A nanobody against a phage tail protein

The binder covers a mostly helical surface of a bacterial phage tail protein, where acidic side chains and arginines surround a stretch of nonpolar residues. The binder is a nanobody of 115 residues, whose three variable loops are called CDR1, CDR2 and CDR3.

Target sequence: MEAREREWRDAAVTAVLWLRERHRDEQDLQRSTTLTQDQFTELLTYLQQLRDWPQSEAFPAIEQRPVAPPWIAEQTQ

Starting nanobody: QVQLVESGGGLVQAGGSLRLSCAASGFSVSDDLMAWYRQAPGKEREWVAAISSGGGTTKYADSVKGRFTISRDNAKNTVYLQMNSLKPEDTAVYYCYVFAAEDYWGQGTQVTVSA

The two are predicted to dock like this:
């Protein structure tokens, strides 16, 4: 259902958004970043897909959810 | 235009309480995930708490579980953070965040917890 699927989207954002903020803060503090630039780009793409998901024509079909980059599971386990 | 205005920060003794508020203007937050982050000097921002767009799900960082409560009032376009049992380690600038069509961040409000 749409309300349950919006809850999933919100949870998915909560699970990964901190990675974006850490990367930006690492850059601002002039530290080595934990994610590579390619991983950061993939993360930003995924976050944008999550942002747009509730307005997608495919919403709320679970099988058409945005797919997290595979390496994210290693960061958020 | 679009603003997030934070209030409620300040200086408090350890064990004390503060309530932060963040009121949004220029857009409705009723469909948006809202969160609080904090940043101590020289450190990366740390996620503190999040509340789902409908308000039915709240999540907390382990460091604040049981002490902090996030809530929202969509009619007032506002998110709150009730902070109890404050510790010196909670000293930071606290930022309101809204995950909307764009990222919206508040200006930050200082919370200082003295021993």
């Amino acid at each position: 259902m749409e309300a349950r699927e919006r809850e999933w989207r919100d949870a998915a954002v909560t699970a990964v958004l901190w990675l974006r903020e850490r990367h930006r803060d690492e850059q601002d503090l002039q530290r080595s970043t934990t994610l590579t630039q390619d991983q950061f780009t993939e993360l930003l793409t995924y976050l944008q897909q999550l942002r747009d998901w509730p307005q997608s024509e495919a919403f709320p079909a679970i099988e058409q959810r945005p797919v997290a980059p595979p390496w994210i599971a290693e960061q958020t386990q | 235009q679009v603003q997030l205005v934070e209030s409620g920060g300040g200086l408090v003794q350890a064990g004390g309480s503060l309530r932060l508020s963040c009121a949004a203007s220029g857009f409705s937050v009723s469909d948006d995930l809202m969160a609080w982050y904090r940043q101590a000097p020289g450190k990366e921002r740390e996620w503190v708490a999040a509340i789902s767009s409908g308000g039915g799900t709240t999540k907390y960082a382990d460091s604040v579980k049981g002490r902090f409560t996030i809530s929202r009032d969509n009619a007032k376009n506002t998110v709150y953070l009730q902070m109890n049992s404050l510790k010196p380690e909670d000293t930071a600038v606290y930022y309101c965040y809204v995950f909307a069509a764009e990222d919206y961040w508040g200006q930050g409000t200082q919370v200082t917890v003295s021993a």

All structures and effects on binding described here come from a prediction model, not from laboratory tests. Residues are numbered sequentially along each chain, without an antibody numbering scheme. Each variant is made from the best design so far, called the parent, and compared with it. Edited residues always belong to the binder, and the residues they contact belong to the target.

1. In CDR2, Ala50 grazes the target's Thr14, and Ser53 hydrogen-bonds to Asp10. Do Ala50→Gly and Ser53→Val bring about stronger binding than the parent's? No, predicted binding weakens, and the parent stays. The variant cannot be placed reliably on the target. Valine lacks serine's hydroxyl and glycine may loosen the strand, but their effects cannot be separated.

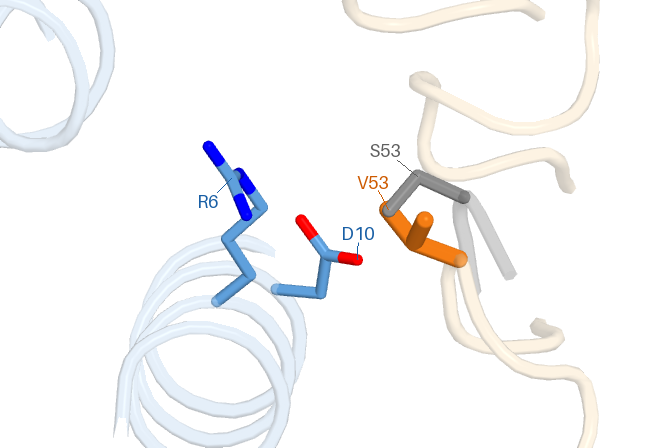
Ser53→Val near target Arg6 and Asp10, with the old side chain gray, the new one orange and target residues blue. These views use one predicted model apiece and draw its polar contacts as dashes; only those that persist from model to model count as bonds in the text.

2. Ala50 lies at the edge of target Thr14, Thr57 in CDR2 hydrogen-bonds to Glu7, and the backbone of Ala100 in CDR3 bonds to Arg51. Are Ala50→Gln, Thr57→Asp and Ala100→Tyr expected to increase affinity? No, a large decrease is expected, and the edits are dropped. The binder's position becomes uncertain. Aspartate would probably repel Glu7, and the larger side chains may crowd the interface.

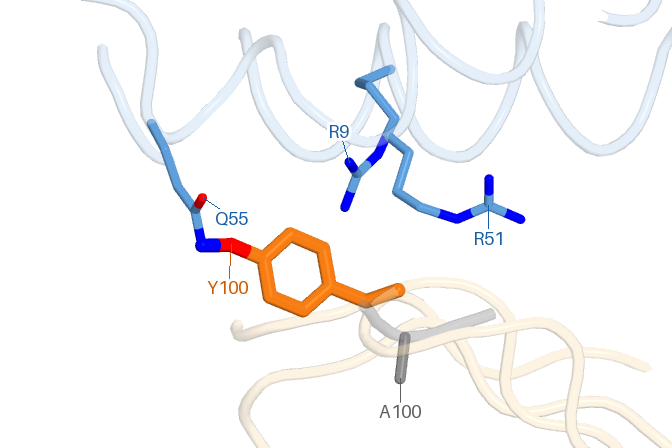
Ala100→Tyr with target Arg9, Arg51 and Gln55.

3. Leu33 in CDR1 rests against target Asp10 and Val13. In CDR3, Glu102 brushes Arg51, while Asp103 forms salt bridges with Arg20 and Arg51. With Leu33→Val, Glu102→Asp and Asp103→Asn, does the binder become less sticky? Yes, it is predicted to be far less sticky, so the parent stands. No dependable binding arrangement emerges. Asparagine lacks the charge that attracts the arginines, and valine may fall short of Val13.

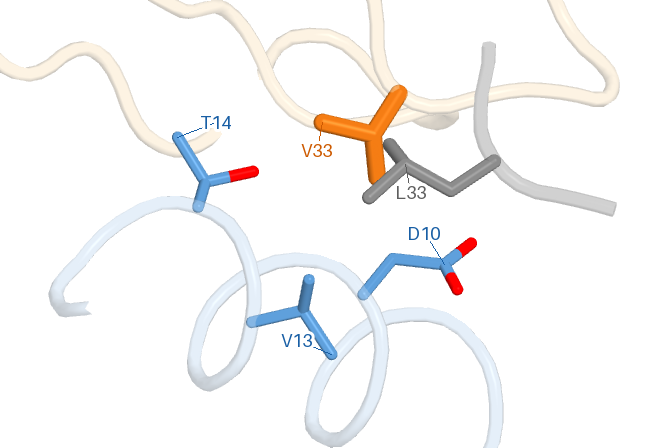
Leu33→Val with target Asp10, Val13 and Thr14.

4. Ser52 in CDR2 hydrogen-bonds to target Glu7 and lies against Asp10, while Tyr97 in CDR3 leans on Leu17. Would Ser52→Asp and Tyr97→Pro make binding worse or better? Much worse, by prediction, and neither is kept. The model finds no convincing fit. Aspartate would sit between acidic residues, and proline could disrupt the strand leading into CDR3.

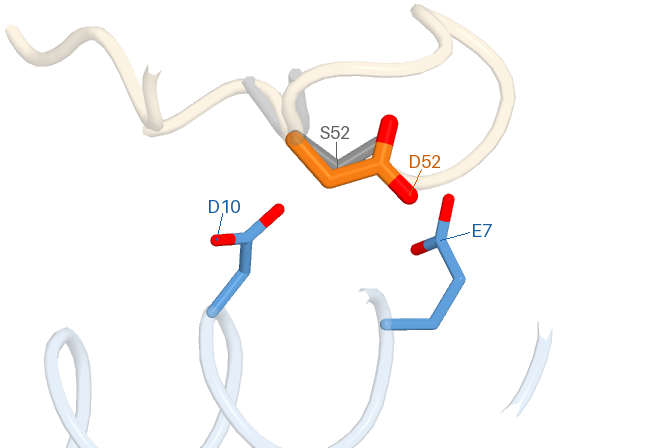
Ser52→Asp, overlaid on the parent's pose, with target Glu7 and Asp10.

5. Ser53 hydrogen-bonds to target Asp10, its neighbor Gly54 skims Glu7, and Tyr97 contacts Leu17. Do Ser53→Tyr, Gly54→Ser and Tyr97→Phe strengthen binding? Yes, much stronger binding is predicted, and this variant becomes the parent. Tyr53 lies across Arg6 and Glu7 while keeping the backbone bond to Asp10, Ser54 hydrogen-bonds to Glu7, and Phe97 still meets Leu17. Elsewhere, binder Asp31 gains a salt bridge with target Arg6, binder Tyr37 reaches Trp18, and binder Lys59 reaches Ala11. A broad ring and an added hydroxyl plausibly seat CDR2 more firmly, though the credit belongs to the edits together.

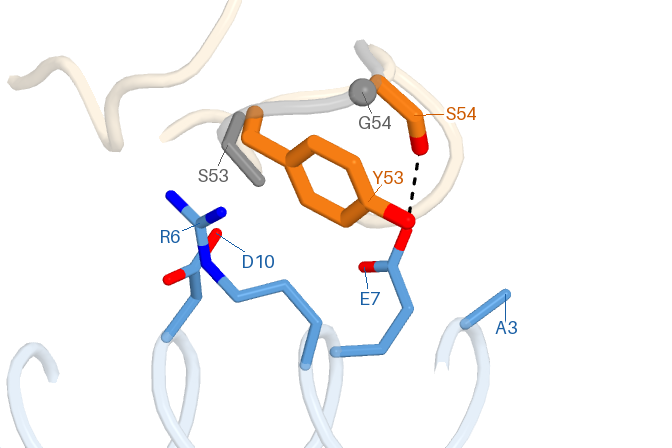
Ser53→Tyr and Gly54→Ser with target Ala3, Arg6, Glu7 and Asp10.

6. Ser54 hydrogen-bonds to target Glu7, and Lys59, also in CDR2, lies along Ala11 and Thr14. Are Ser54→Asp and Lys59→Arg expected to raise affinity? No, a steep fall is expected, and both are discarded. Asp54 puts a negative charge beside Glu7, and Arg59 retains only Thr14. Binder Ser52 and Tyr53 also lose their hold on Glu7, suggesting that repulsion unsettles the loop.

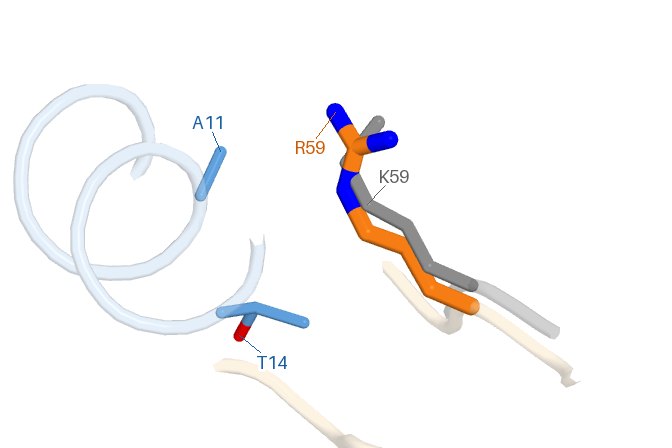
Lys59→Arg with target Ala11 and Thr14.

7. Leu33 covers target Asp10 and Val13, and Asp103 pairs with Arg20 and Arg51. Do Leu33→Ser and Asp103→Glu leave the binder less sticky? Yes, far less in the prediction, and the parent is retained. The complex has no well-defined arrangement. Serine gives up nonpolar bulk, while glutamate keeps the charge but may carry it too far for the same salt bridges.

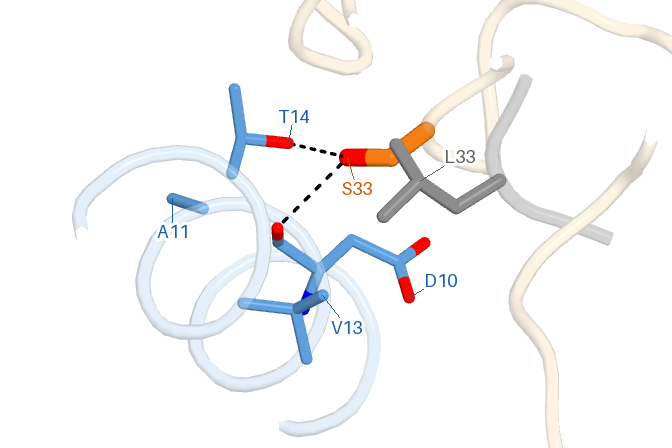
Leu33→Ser with target Asp10, Ala11, Val13 and Thr14.

8. Tyr53 spreads over target Arg6 and Glu7, with its backbone bonded to Asp10, and Glu102 only brushes Arg51. Would Tyr53→Glu and Glu102→Trp make this a worse binder or a better one? Far worse, as modelled, so neither carries forward. Its placement is unreliable. Although glutamate might pair with Arg6, it also brings a negative charge near Glu7 and Asp10, and tryptophan's share in the loss is unknown.

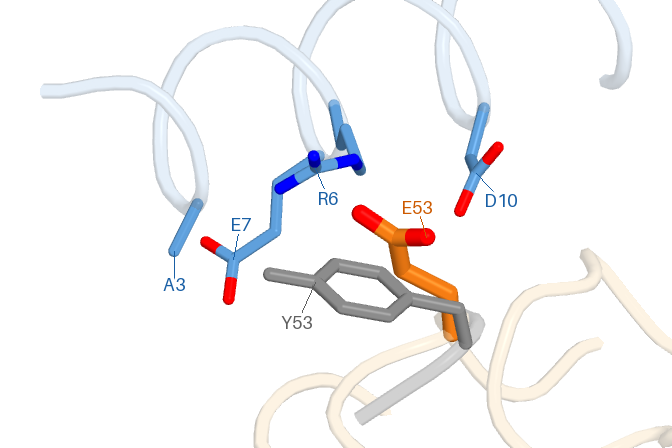
Tyr53→Glu with target Ala3, Arg6, Glu7 and Asp10.

9. Asp32 in CDR1 makes marginal contact with target Arg6, as Ala101 in CDR3 does with Arg51. Do Asp32→Gln and Ala101→Gln produce stronger binding than the parent's? Yes, stronger binding is predicted, and both join the new parent. Each glutamine remains on the fringe of the same arginine, so the contacts do not explain the gain.

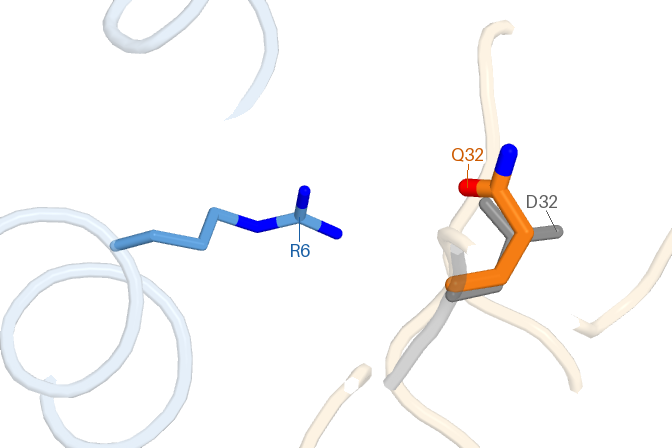
Asp32→Gln with target Arg6.

10. Thr57 hydrogen-bonds to target Glu7, and Phe99 in CDR3 nestles among Arg9, Val13 and Arg51. Should Thr57→Arg and Phe99→Ile increase affinity? No, a large decrease is expected, and the parent is unchanged. The model cannot settle on a binding position. Arginine complements Glu7 in charge but may be too long here, and isoleucine lacks the flat face that a ring offers to arginines.

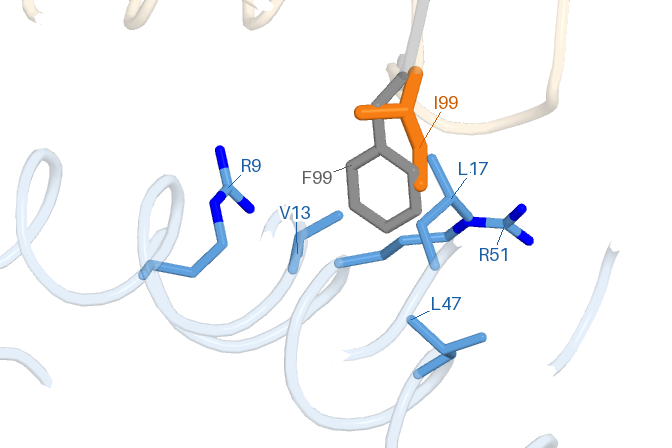
Phe99→Ile with target Arg9, Val13, Leu17, Leu47 and Arg51.

11. Leu33 and Phe99 both press against target Val13, the former also meeting Asp10 and the latter Arg9 and Arg51. With Leu33→Gly and Phe99→Leu, does the binder lose stickiness? Yes, a great deal of it by prediction, and the edits are set aside. No trustworthy complex results. Shrinking both side chains probably leaves the nonpolar patch around Val13 poorly covered.

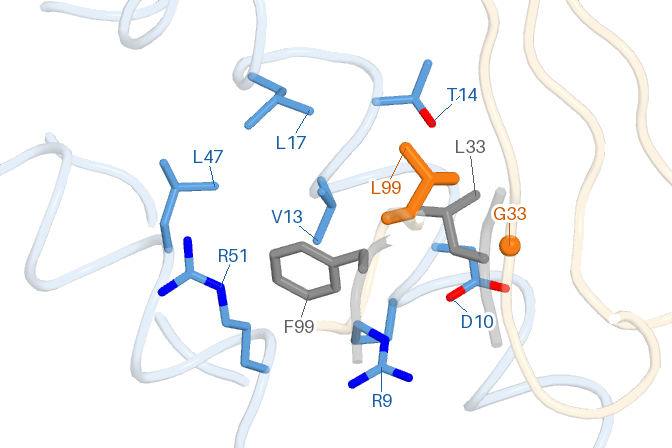
Phe99→Leu and Leu33→Gly with target Arg9, Asp10, Val13, Thr14, Leu17, Leu47 and Arg51.

12. Gly56 in CDR2 is just within reach of target Glu7, and Phe97 rests on Leu17. Would Gly56→Thr and Phe97→His make binding worse or better? Better, according to the model, and this variant takes over as parent. Thr56 adds a hydrogen bond to Glu7. His97 only skims Leu17 and Arg20, while binder Phe99 picks up contact with Leu17 and binder Tyr37 loses it. The salt bridge from binder Asp31 to Arg6 also goes, as does a backbone bond from binder Gly42 to target Arg31. The new hydroxyl may outweigh these losses, though neither edit is tested alone.

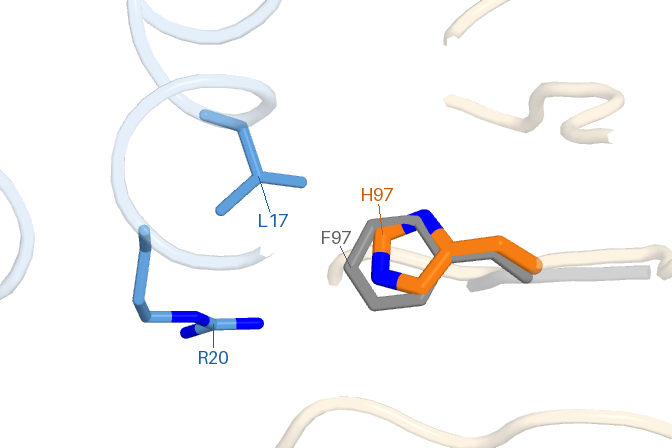
Phe97→His with target Leu17 and Arg20.

13. Ser52 bonds to target Glu7 and touches Asp10, while Phe99 contacts Arg9, Val13, Leu17 and Arg51. Do Ser52→Asn and Phe99→Tyr give stronger binding? No, predicted binding weakens sharply, and both are dropped. Tyr99 gains a hydrogen bond to the backbone of target Leu47 but leaves Arg9. Asn52 keeps Asp10 but no longer bonds to Glu7, and binder Thr57 loses its Glu7 bond too. The new bond seemingly cannot make up for the disturbance in CDR2.

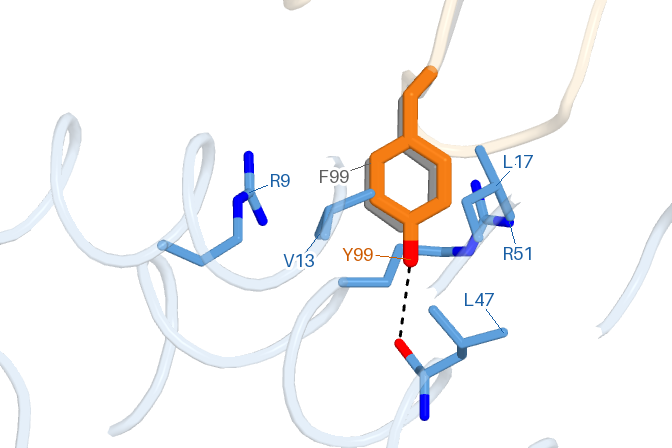
Phe99→Tyr with target Arg9, Val13, Leu17, Leu47 and Arg51.

14. Leu33 meets target Asp10 and Val13, Ala50 now sits against Thr14, and Thr57 bonds to Glu7. Are Leu33→Phe, Ala50→Val and Thr57→Gln expected to improve affinity? No, a large drop is expected, and the parent remains. The binder's placement is left in doubt. Every replacement is larger than the original, so crowding against the helix is a reasonable guess.

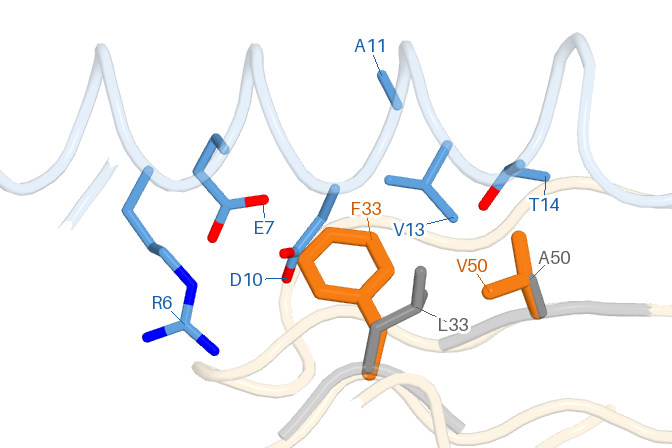
Leu33→Phe and Ala50→Val, overlaid on the parent's pose, with target Arg6, Glu7, Asp10, Ala11, Val13 and Thr14.

15. Tyr53 contacts target Arg6, Glu7 and Asp10, the Ala100 backbone bonds to Arg51, and Asp103 bridges Arg20 and Arg51. Is the binder less sticky with Tyr53→His, Ala100→Thr and Asp103→Glu? Yes, it is computed to be much less sticky, and none is adopted. There is no reliable structure to inspect. Histidine offers a smaller ring, and the CDR3 edits may upset the geometry around Arg51.

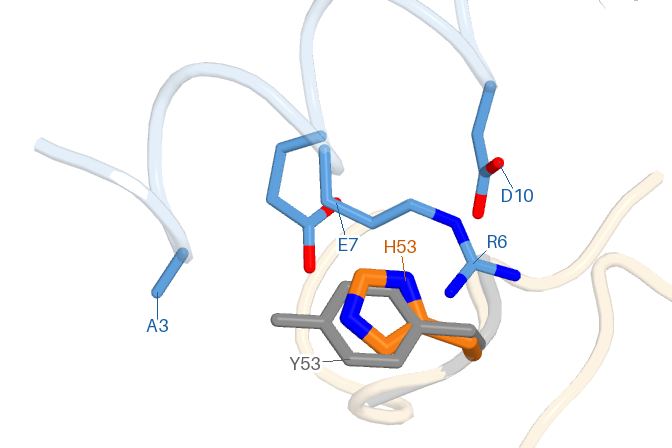
Tyr53→His, overlaid on the parent's pose, with target Ala3, Arg6, Glu7 and Asp10.

16. The ring of Tyr53 covers target Arg6 and Glu7, and that of Phe99 touches Arg9, Val13, Leu17 and Arg51. Would Tyr53→Glu and Phe99→Val help or harm binding? They are predicted to harm it greatly, so the parent is kept. The model again finds no secure fit. Glutamate probably clashes with the nearby acids, and valine seems too small to span the phenylalanine's site.

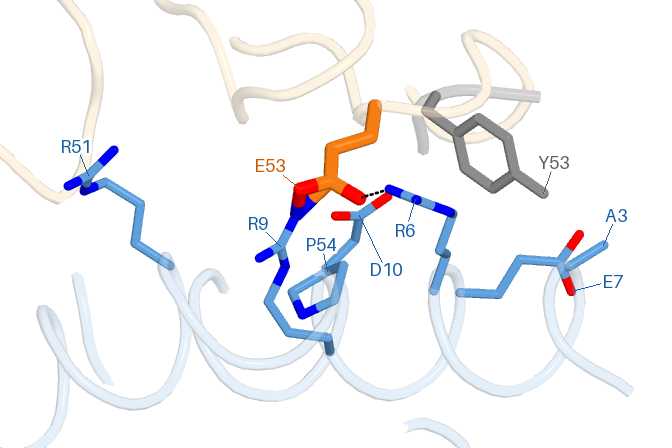
Tyr53→Glu with target Ala3, Arg6, Glu7, Arg9, Asp10, Arg51 and Pro54.

17. Ser54 hydrogen-bonds to target Glu7, and Glu102 lies on the fringe of Arg51. Do Ser54→Gly and Glu102→Asp lead to stronger binding? No, predicted binding is much weaker, and neither is retained. Gly54 has no lasting contact with the target, Asp102 stays peripheral, and framework Arg45 no longer lies snugly against target Asp25. The missing hydroxyl is the likeliest cause, although the aspartate may contribute.

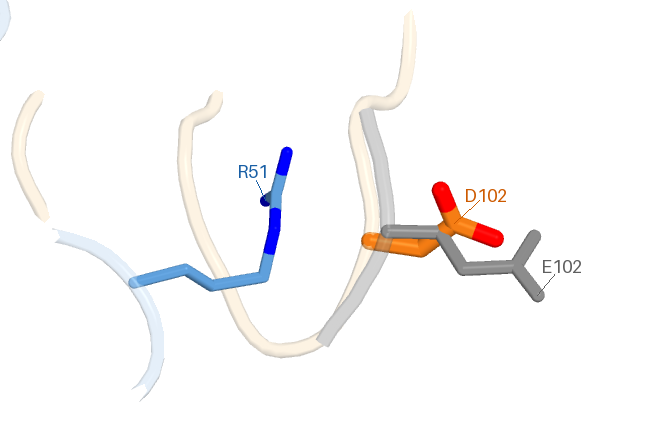
Glu102→Asp with target Arg51.

18. Gln32 grazes target Arg6, Tyr53 covers Arg6 and Glu7 with its backbone bonded to Asp10, and Gln101 grazes Arg51. Are Gln32→Asp, Tyr53→Ser and Gln101→Pro expected to increase affinity? No, a decrease is expected, and the parent stands. Asp32 forms salt bridges with Arg6 and Arg9 but comes close to Asp10's like charge. Ser53 hydrogen-bonds to Asp10, and Pro101 remains marginal. Binder Phe99 gains contacts, while framework Arg45 loses its salt bridge with target Asp25. The new attractions apparently fail to offset the lost ring and the other changes.

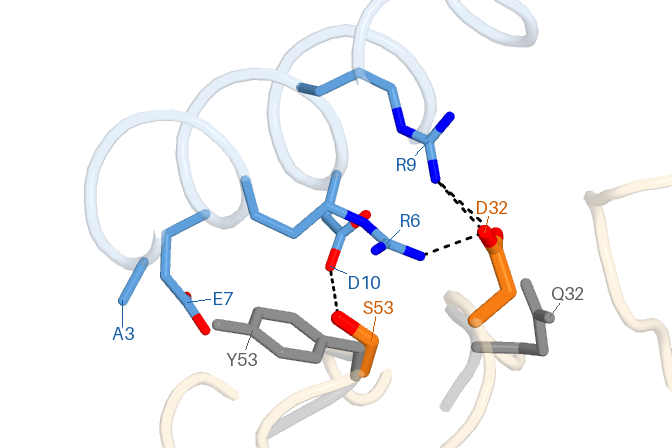
Tyr53→Ser and Gln32→Asp with target Ala3, Arg6, Glu7, Arg9 and Asp10.

19. Tyr53 lies over target Arg6 and Glu7, Phe99 sits among Arg9, Val13, Leu17 and Arg51, and Asp103 pairs with Arg20 and Arg51. Do Tyr53→Gly, Phe99→Tyr and Asp103→Asn make the binder less sticky? Yes, far less by prediction, and they are discarded. No credible arrangement is found. Losing both a ring in CDR2 and a charge in CDR3 could explain this, whatever the added hydroxyl does.

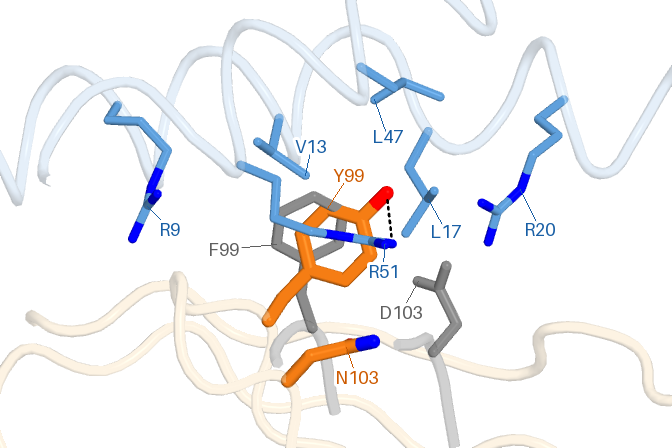
Phe99→Tyr and Asp103→Asn with target Arg9, Val13, Leu17, Arg20, Leu47 and Arg51.

The best design overall is variant 12, which carries Asp32→Gln, Ser53→Tyr, Gly54→Ser, Gly56→Thr, Tyr97→His and Ala101→Gln relative to the start. It is predicted to bind far better than the starting nanobody, and its interface is modelled with confidence.

Final nanobody: QVQLVESGGGLVQAGGSLRLSCAASGFSVSDQLMAWYRQAPGKEREWVAAISYSGTTTKYADSVKGRFTISRDNAKNTVYLQMNSLKPEDTAVYYCHVFAQEDYWGQGTQVTVSA

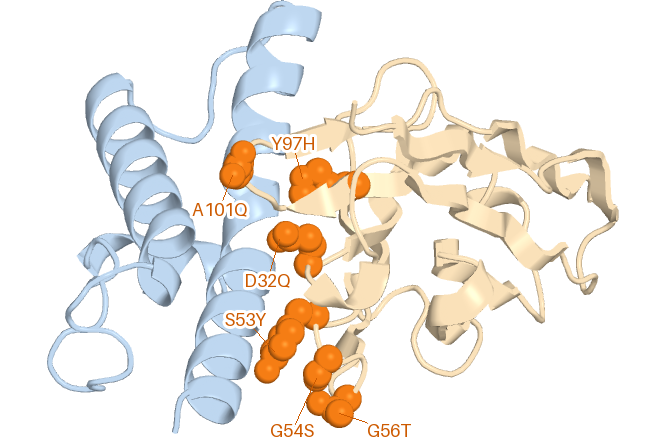
The whole final complex, with the target pale blue, the binder pale orange and the side chains that differ from the start as orange spheres.

What does this target want from a binder? Around its Glu7, the predictions favor small, neutral hydrogen-bond donors: the binder's Ser52, Ser54, Thr56 and Thr57. Beside these they favor Tyr53, whose ring covers target Arg6 and Glu7. In the middle of the site they favor Leu33 against target Val13, a small Ala50 against Thr14, and Phe99 reaching Arg9, Val13, Leu17 and Arg51. Binder Asp103 supplies a short acidic side chain for target Arg20 and Arg51, supported by the backbone of Ala100. The framework, never edited here, completes the modelled interface: its Tyr37, Trp47 and Trp105 meet target Trp18, Thr14 and Glu21 respectively, its Arg45 pairs with Glu21 and Asp25, and its Glu44 pairs with Arg31.

The predictions argue against acidic side chains in CDR2 near target Glu7 and Asp10, against resizing binder Leu33 or Ala50, against replacing Phe99 or Tyr53, and against neutralizing or lengthening Asp103. Because every variant combines edits, these preferences are inferred from patterns, and none is established for a single position alone.